User: The target is phosphohistidine phosphatase from Candidatus Tenderia electrophaga.

Target sequence: MKTLLLFRHAKSDWSNDLPDFDRPLNARGHKAAERMGRWMKEAHIQPEWIVSSPARRALDTVQGLRQHLDIPDTLVHFDERLYLADVSTLLEVAAHCPQDMDDIMLVGHNPGLDELLTYLCGPNLPRSKKGKLMATATLAQIGLPDDWQQLTAECGKLQQIIRPGEID

Starting minibinder: QAENWSEEEFKEKFRAIMARFDELIAAGGPDDAAFAEAYGEFNRLLPWLQATPSPDLEKQARQVQMAMDQLEDLHDNQ

Here is the predicted structure of the unmutated complex.
Amino acid sequence: MKTLLLFRHAKSDWSNDLPDFDRPLNARGHKAAERMGRWMKEAHIQPEWIVSSPARRALDTVQGLRQHLDIPDTLVHFDERLYLADVSTLLEVAAHCPQDMDDIMLVGHNPGLDELLTYLCGPNLPRSKKGKLMATATLAQIGLPDDWQQLTAECGKLQQIIRPGEID
Amino acid sequence: QAENWSEEEFKEKFRAIMARFDELIAAGGPDDAAFAEAYGEFNRLLPWLQATPSPDLEKQARQVQMAMDQLEDLHDNQ
Repeated sequence: MKTLLLFRHAKSDWSNDLPDFDRPLNARGHKAAERMGRWMKEAHIQPEWIVSSPARRALDTVQGLRQHLDIPDTLVHFDERLYLADVSTLLEVAAHCPQDMDDIMLVGHNPGLDELLTYLCGPNLPRSKKGKLMATATLAQIGLPDDWQQLTAECGKLQQIIRPGEID
Repeated sequence: QAENWSEEEFKEKFRAIMARFDELIAAGGPDDAAFAEAYGEFNRLLPWLQATPSPDLEKQARQVQMAMDQLEDLHDNQ
């Protein structure tokens, strides 16, 4: 069984007029990324391979997760295709992950992550109190067939979805 | 329902939506009703964006997506 972890970058800083690619996390976003990393460690959710958008807010999110997750630099990859990626691009990135890696994480952006989650697991998915699927700093854990190249509509099962407001 | 807009009609919609989103951002973010309206307007654009690929429109789609992301963040702080 393959497990795909989807992680939406944490809350961004809008206080400065920056190119979107360069926008960092705000203080709440840094705290949420750290809290989610701590929760993942305690839950024994450990990605073996990370592919992240290179946008600053996604990079900052990965660094926040790594404060608690012991993930070597060699297992963290930045792929420009993940910056504001659509579903077909996200599927292509997942399909080229190493077949001997069973637990892979994509760190990215909406609406692509919402759409990928819905594509893989179908439309009947648990939403937050404000009606959101992949809110910022949300982790979705998806059980998949044992082949990264065989990801098709509704082939996955949502195992859990964790939002930072829903944990201690 | 997908809208039947020309590229020129989309650009006019884009300009109007961006102006409205900029107003809401300048006001410190939308309340629940304004967010729901903004999200509804964005969702009417989304099927058209997915069905009508163009290099020029990709840049504008990314701009409205960025503004929608900012509105979401501001709304969450309400």

All structures and outcomes here are computer predictions, with nothing measured at the bench.

In the binder's third helix, D69 rests against the target's W14. What does D69P do?

Model: It ranks far lower, and no reliable binding pose emerges. Proline probably disrupts the helix, and it also removes the carboxylate. The starting design remains the current lead.

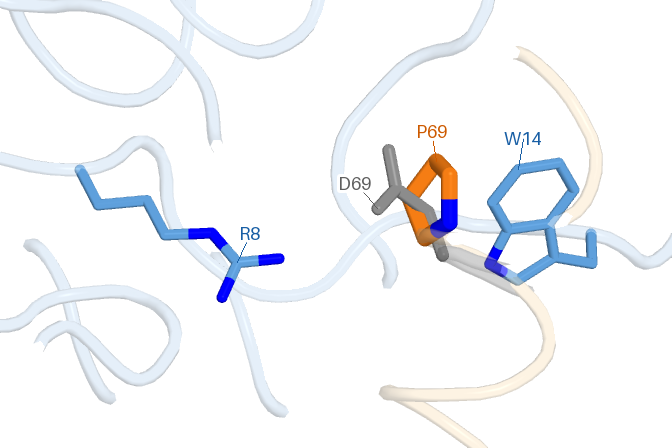
D69P near the target's R8 and W14, with the old side chain in gray, the new one in orange and target residues in blue. Throughout, dashed lines are the polar contacts of just the one model drawn; the discussion ignores those that don't recur across predictions.

User: R62, in the same helix, lies against the target's L84. How does R62H fare?

Model: The ranking is about level, so the swap is not kept. Histidine still meets L84, though the binder's D73 stops packing against the target's K11. Arginine's length and charge seem dispensable here.

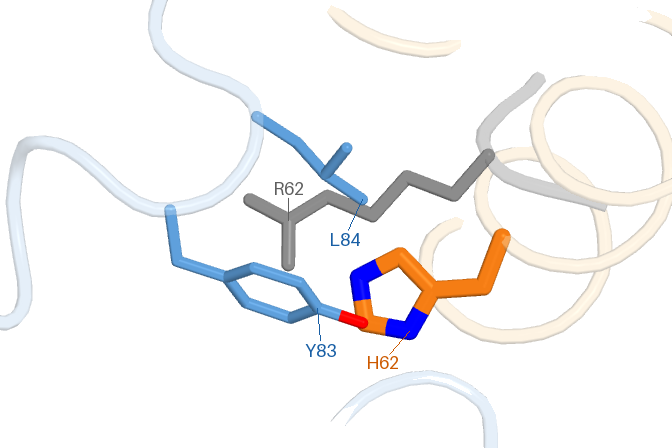
R62H beside the target's Y83 and L84.

User: D73, further along that helix, presses on the target's K11 and W14, with a salt bridge to the lysine and a hydrogen bond to the tryptophan. What about D73S?

Model: The predicted effect is negative. Serine only grazes the target's S12 and W14, while the binder's R62 and E72 lose their packing on target residues L84 and K132. A short, neutral side chain probably cannot replace aspartate's polar contacts.

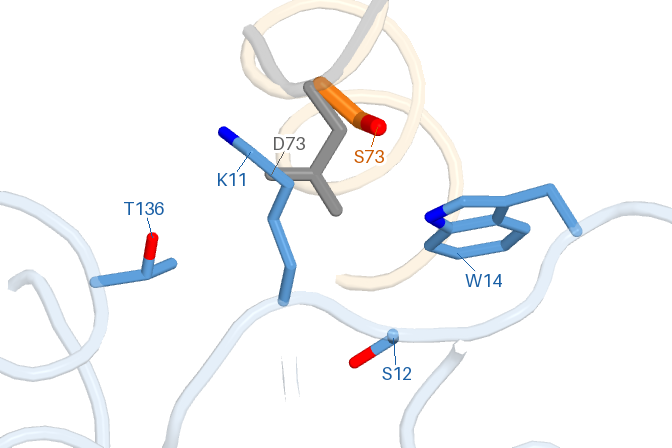
D73S among the target's K11, S12, W14 and T136.

User: The binder's Q70 also leans on the target's W14. What happens with Q70E?

Model: The modelled interface deteriorates sharply. Glutamate still touches W14, but the binder's D73 loses its hydrogen bond to that residue and its packing on the target's K11, and the binder's R62 leaves the target's L84. With the shape nearly unchanged, the added charge or lost amide donor may be responsible.

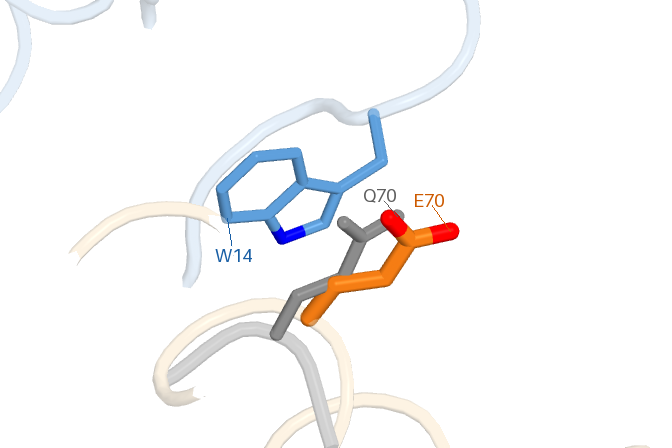
Q70E against the target's W14.

User: And Q70M, at that same W14 contact?

Model: This variant is far inferior by the score. Methionine keeps the contact, and the binder's D32 and L46 reach the target's K130 and E115, respectively. However, the binder's R62 and M66 come off the target's L84 and W14, and its Q65 loses a hydrogen bond to the target's N110 backbone. Since methionine is neutral, charge cannot be the whole story at this position.

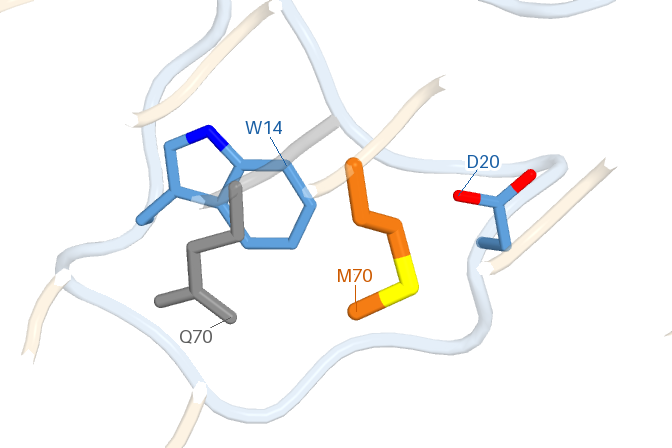
Q70M near the target's W14 and D20.

User: D76, in the binder's tail, forms salt bridges with the target's K11 and K132. How does D76Q compare?

Model: It ranks lower. Glutamine hydrogen-bonds to the target's T136, and the binder's N77 to the target's K11, but both salt bridges go. The binder's E72 and H75 also lose their links to the target's K132 and K130, respectively. This lysine-rich patch seems to prefer an acid.

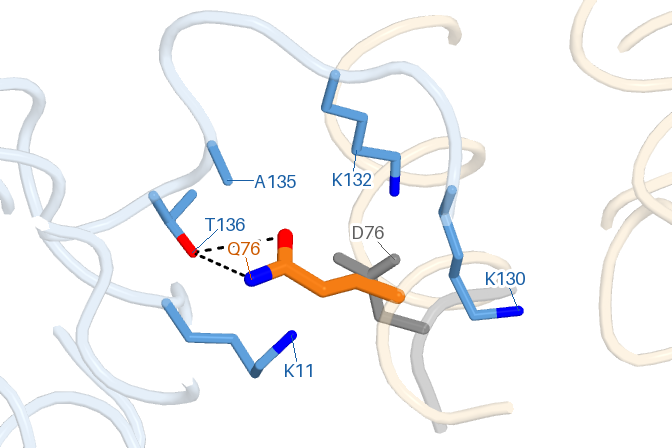
D76Q with the target's K11, K130, K132, A135 and T136.

User: Back to D73, which holds the target's K11 and W14. What does D73G give?

Model: A large predicted loss. Glycine makes no lasting contact with the target. It offers no side chain for those partners and may loosen the helix too, which could explain why it fares worse than serine.

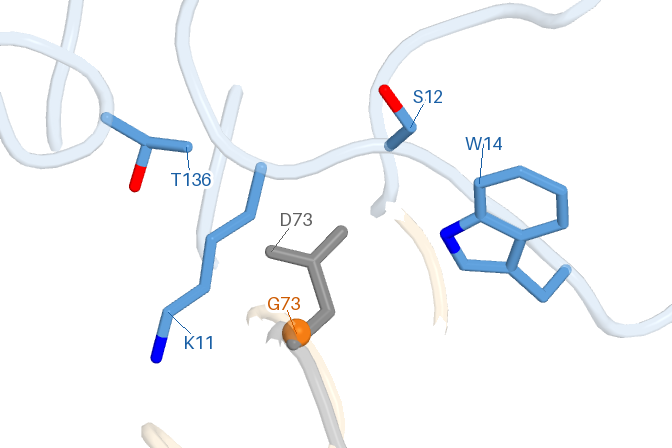
D73G near the target's K11, S12, W14 and T136.

User: What if D73W puts a large ring where aspartate meets those same residues?

Model: The variant ranks much lower, without a dependable pose from which to read contacts. The indole lacks the negative charge and may be too bulky for the spot.

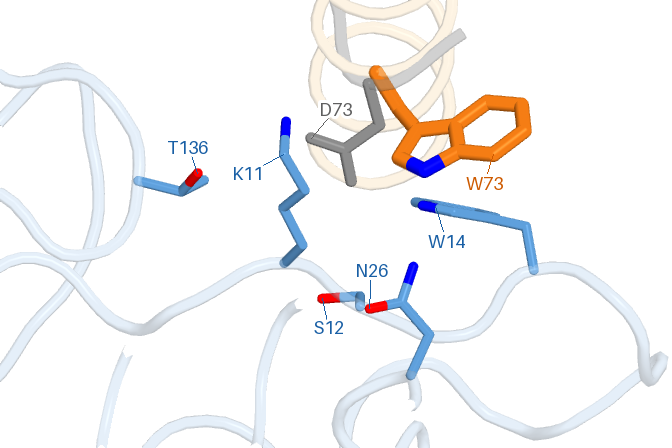
D73W with the target's K11, S12, W14, N26 and T136.

User: D69K reverses the charge of a binder residue touching the target's W14. What is the result?

Model: The predicted effect is strongly negative, and the binder's placement becomes uncertain. The target's R8 and R57 lie nearby, so lysine may be repelled where aspartate is welcome.

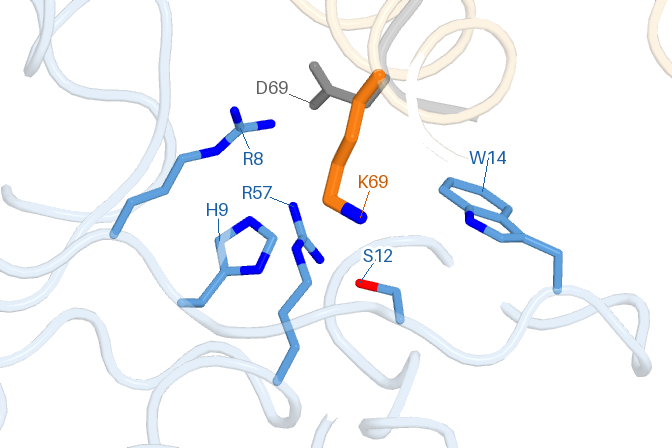
D69K laid onto the earlier design's pose, near the target's R8, H9, S12, W14 and R57.

User: How about D73F, replacing the aspartate that bonds to the target's K11 and W14?

Model: It is inferior by the score. Phenylalanine packs against W14 but makes neither the salt bridge nor the hydrogen bond, and the binder's R62 slips off the target's L84. Nonpolar contact apparently cannot make up for the carboxylate.

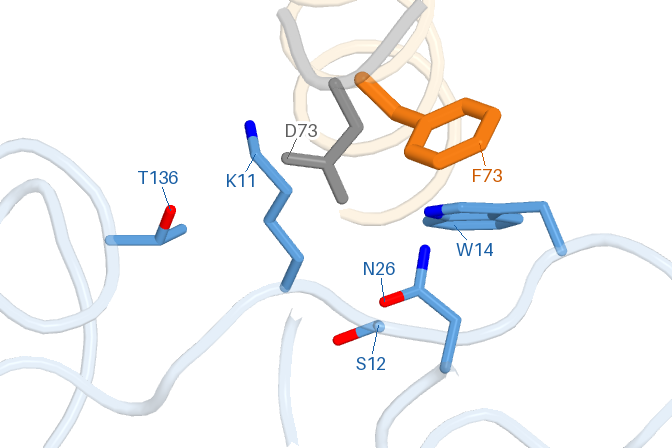
D73F with the target's K11, S12, W14, N26 and T136.

User: D69N keeps roughly the shape of the aspartate lying against the target's W14. Where does it land?

Model: Far below the current lead. Asparagine still touches W14, and the binder's D73 even gains a hydrogen bond to the target's S12 backbone, so the contacts do not explain the drop. Together with proline and lysine, it suggests that position 69 needs its negative charge.

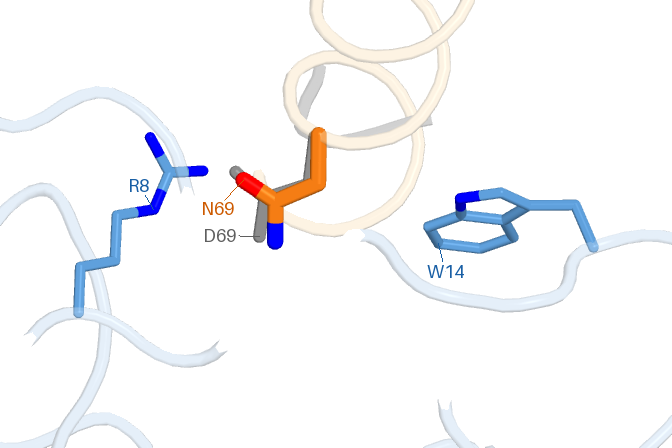
D69N near the target's R8 and W14.

User: What does Q70F do in place of the glutamine on the target's W14?

Model: The ranking is essentially unchanged, and the current lead stays. Phenylalanine packs on W14, while the binder's R62 and D73 lose the same contacts as with Q70E, so those losses alone cannot explain that variant's fall. Perhaps an aromatic ring compensates for the missing amide in a way glutamate and methionine cannot.

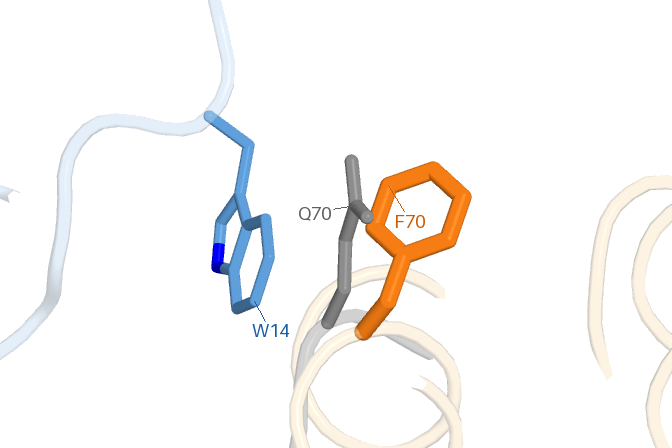
Q70F against the target's W14.

User: E72, in the third helix, forms salt bridges with the target's R8 and K132 and packs against the latter. What about E72V?

Model: The modelled interface deteriorates badly, leaving no trustworthy pose. Valine has neither the reach nor the charge for those partners, and its branched shape suits helices less well. Any of these could contribute.

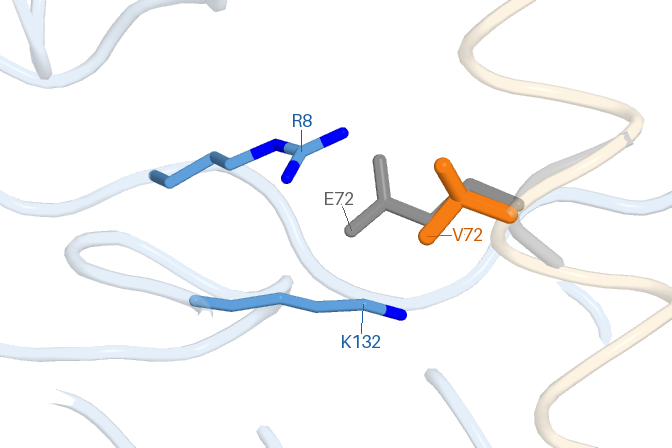
E72V laid onto the earlier design's pose, near the target's R8 and K132.

User: N77, in the binder's tail, hydrogen-bonds to the target's R28. How does N77D do?

Model: It ranks higher and becomes the current lead. Aspartate forms salt bridges with the target's R28 and K11. The binder's D76 gives up its own bridge to K11, while the backbone of its D73 gains a hydrogen bond there. Adding negative charge without changing size probably suits this basic patch.

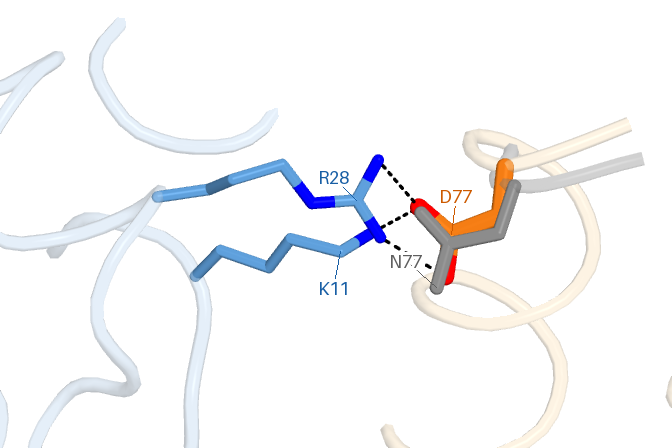
N77D with the target's K11 and R28.

User: With N77D in place, the binder's D73 packs on the target's K11 and W14, and hydrogen-bonds to K11 through its own backbone, to W14, and to the target's S12 backbone. What does D73W do now?

Model: It brings a large predicted loss against the current lead. Tryptophan retains the packing and the S12 bond, but the hydrogen bonds to K11 and W14 disappear, as does the bridge from the binder's D77 to K11. The bulky ring likely disturbs this polar network.

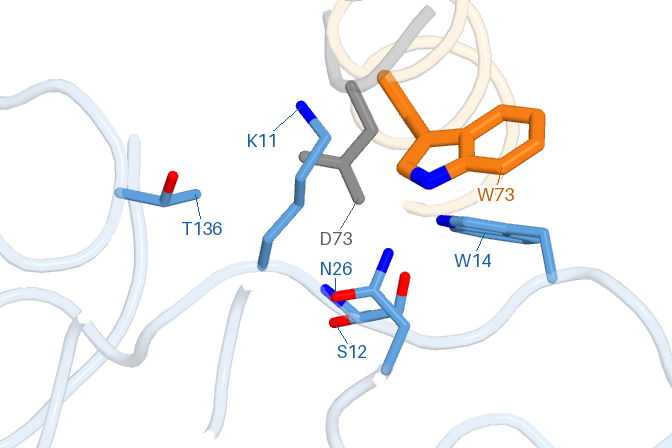
D73W in the N77D design, with the target's K11, S12, W14, N26 and T136.

User: Q65, in the third helix, touches the target's L84 and hydrogen-bonds to the backbone of its N110. What comes of Q65A?

Model: The modelled interface improves, making Q65A+N77D the current lead. Alanine sits against the target's P111. The binder's I25 now packs on the target's W14, its D32 pairs with the target's K130, and its R62 bonds to the target's Y83 backbone. Meanwhile, binder residues Y39, F42 and M66 lose contacts with the target's D114, P111 and W14, respectively. The smaller, helix-friendly side chain may let the binder settle into a better position.

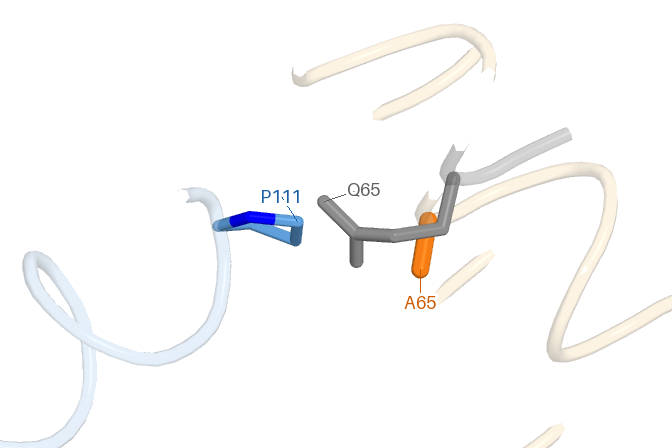
Q65A beside the target's P111, with the old binder laid onto the new pose.

User: The neighboring M66 now rests on the target's D20 and L84. What about M66I?

Model: The predicted effect is negative, so methionine stays. Isoleucine keeps both contacts and adds the target's W14, while binder residues F42, R62 and D69 gain packing on the target's P111, L84 and W14, respectively. Yet the contacts that the binder's I25, R62 and A65 gained with Q65A vanish. The stiffer, branched side chain may push the binder out of that arrangement.

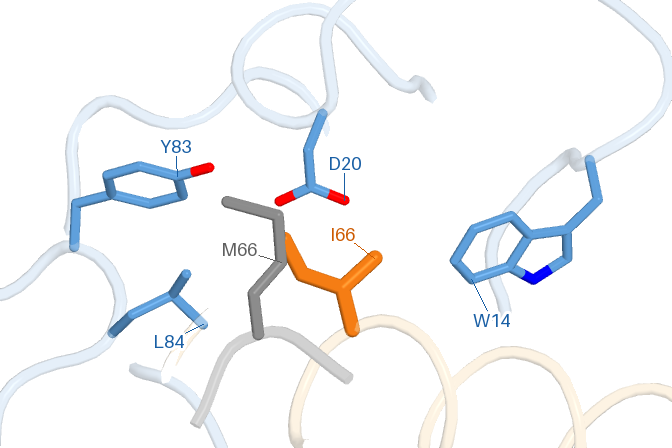
M66I among the target's W14, D20, Y83 and L84.

User: E7, in the binder's first helix, has no consistent contact with the target. What does E7L do?

Model: The predicted effect is roughly neutral, and the swap is not carried forward. Leucine stays clear of the target too, which probably explains why.

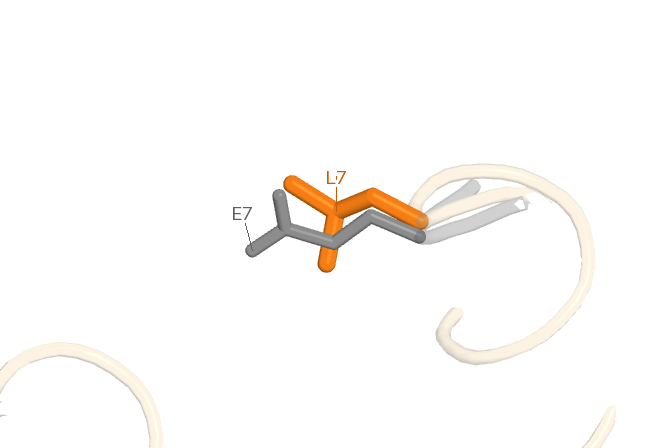
E7L, with no target residue close enough to be drawn.

User: Which design is best overall, and what does this target want?

Model: Q65A+N77D ranks highest, far above the start, and its interface is predicted with confidence.

Final sequence: QAENWSEEEFKEKFRAIMARFDELIAAGGPDDAAFAEAYGEFNRLLPWLQATPSPDLEKQARQVAMAMDQLEDLHDDQ

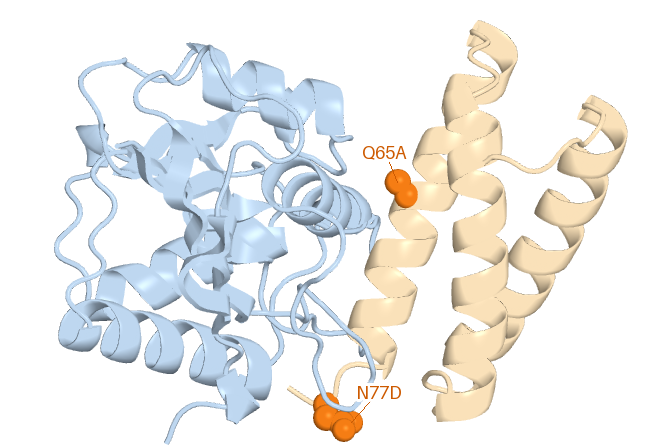
The final complex, with the target in pale blue, the binder in pale orange and the changed side chains as orange spheres.

The predictions favor acidic side chains along the binder's third helix and tail. In the final model, D69 forms salt bridges with the target's R8 and R57 and hydrogen bonds with its H9 and H109, which may explain why even asparagine is a poor substitute. E72 also pairs with the target's R8, though it lies near the like-charged D114. D73 nestles against the target's K11, S12 and T136.

Aspartate is also favored at binder positions 76 and 77, although their partners shift between models. In the final one, D76 bonds to the target's K11 and T136, while D77 forms a salt bridge with the target's K130 and a backbone hydrogen bond to its R28.

Around these acids, the predictions favor a small alanine at binder position 65 against the target's P111, a flexible methionine at 66 against its D20 and L84, and glutamine at 70 against its W14, with phenylalanine about as good there. Positions 62 and 7 tolerate the swaps tried. What they disfavor is neutralizing or reversing the binder's interface acids, proline at 69, glycine or bulky rings at 73, isoleucine at 66, and glutamate or methionine at 70.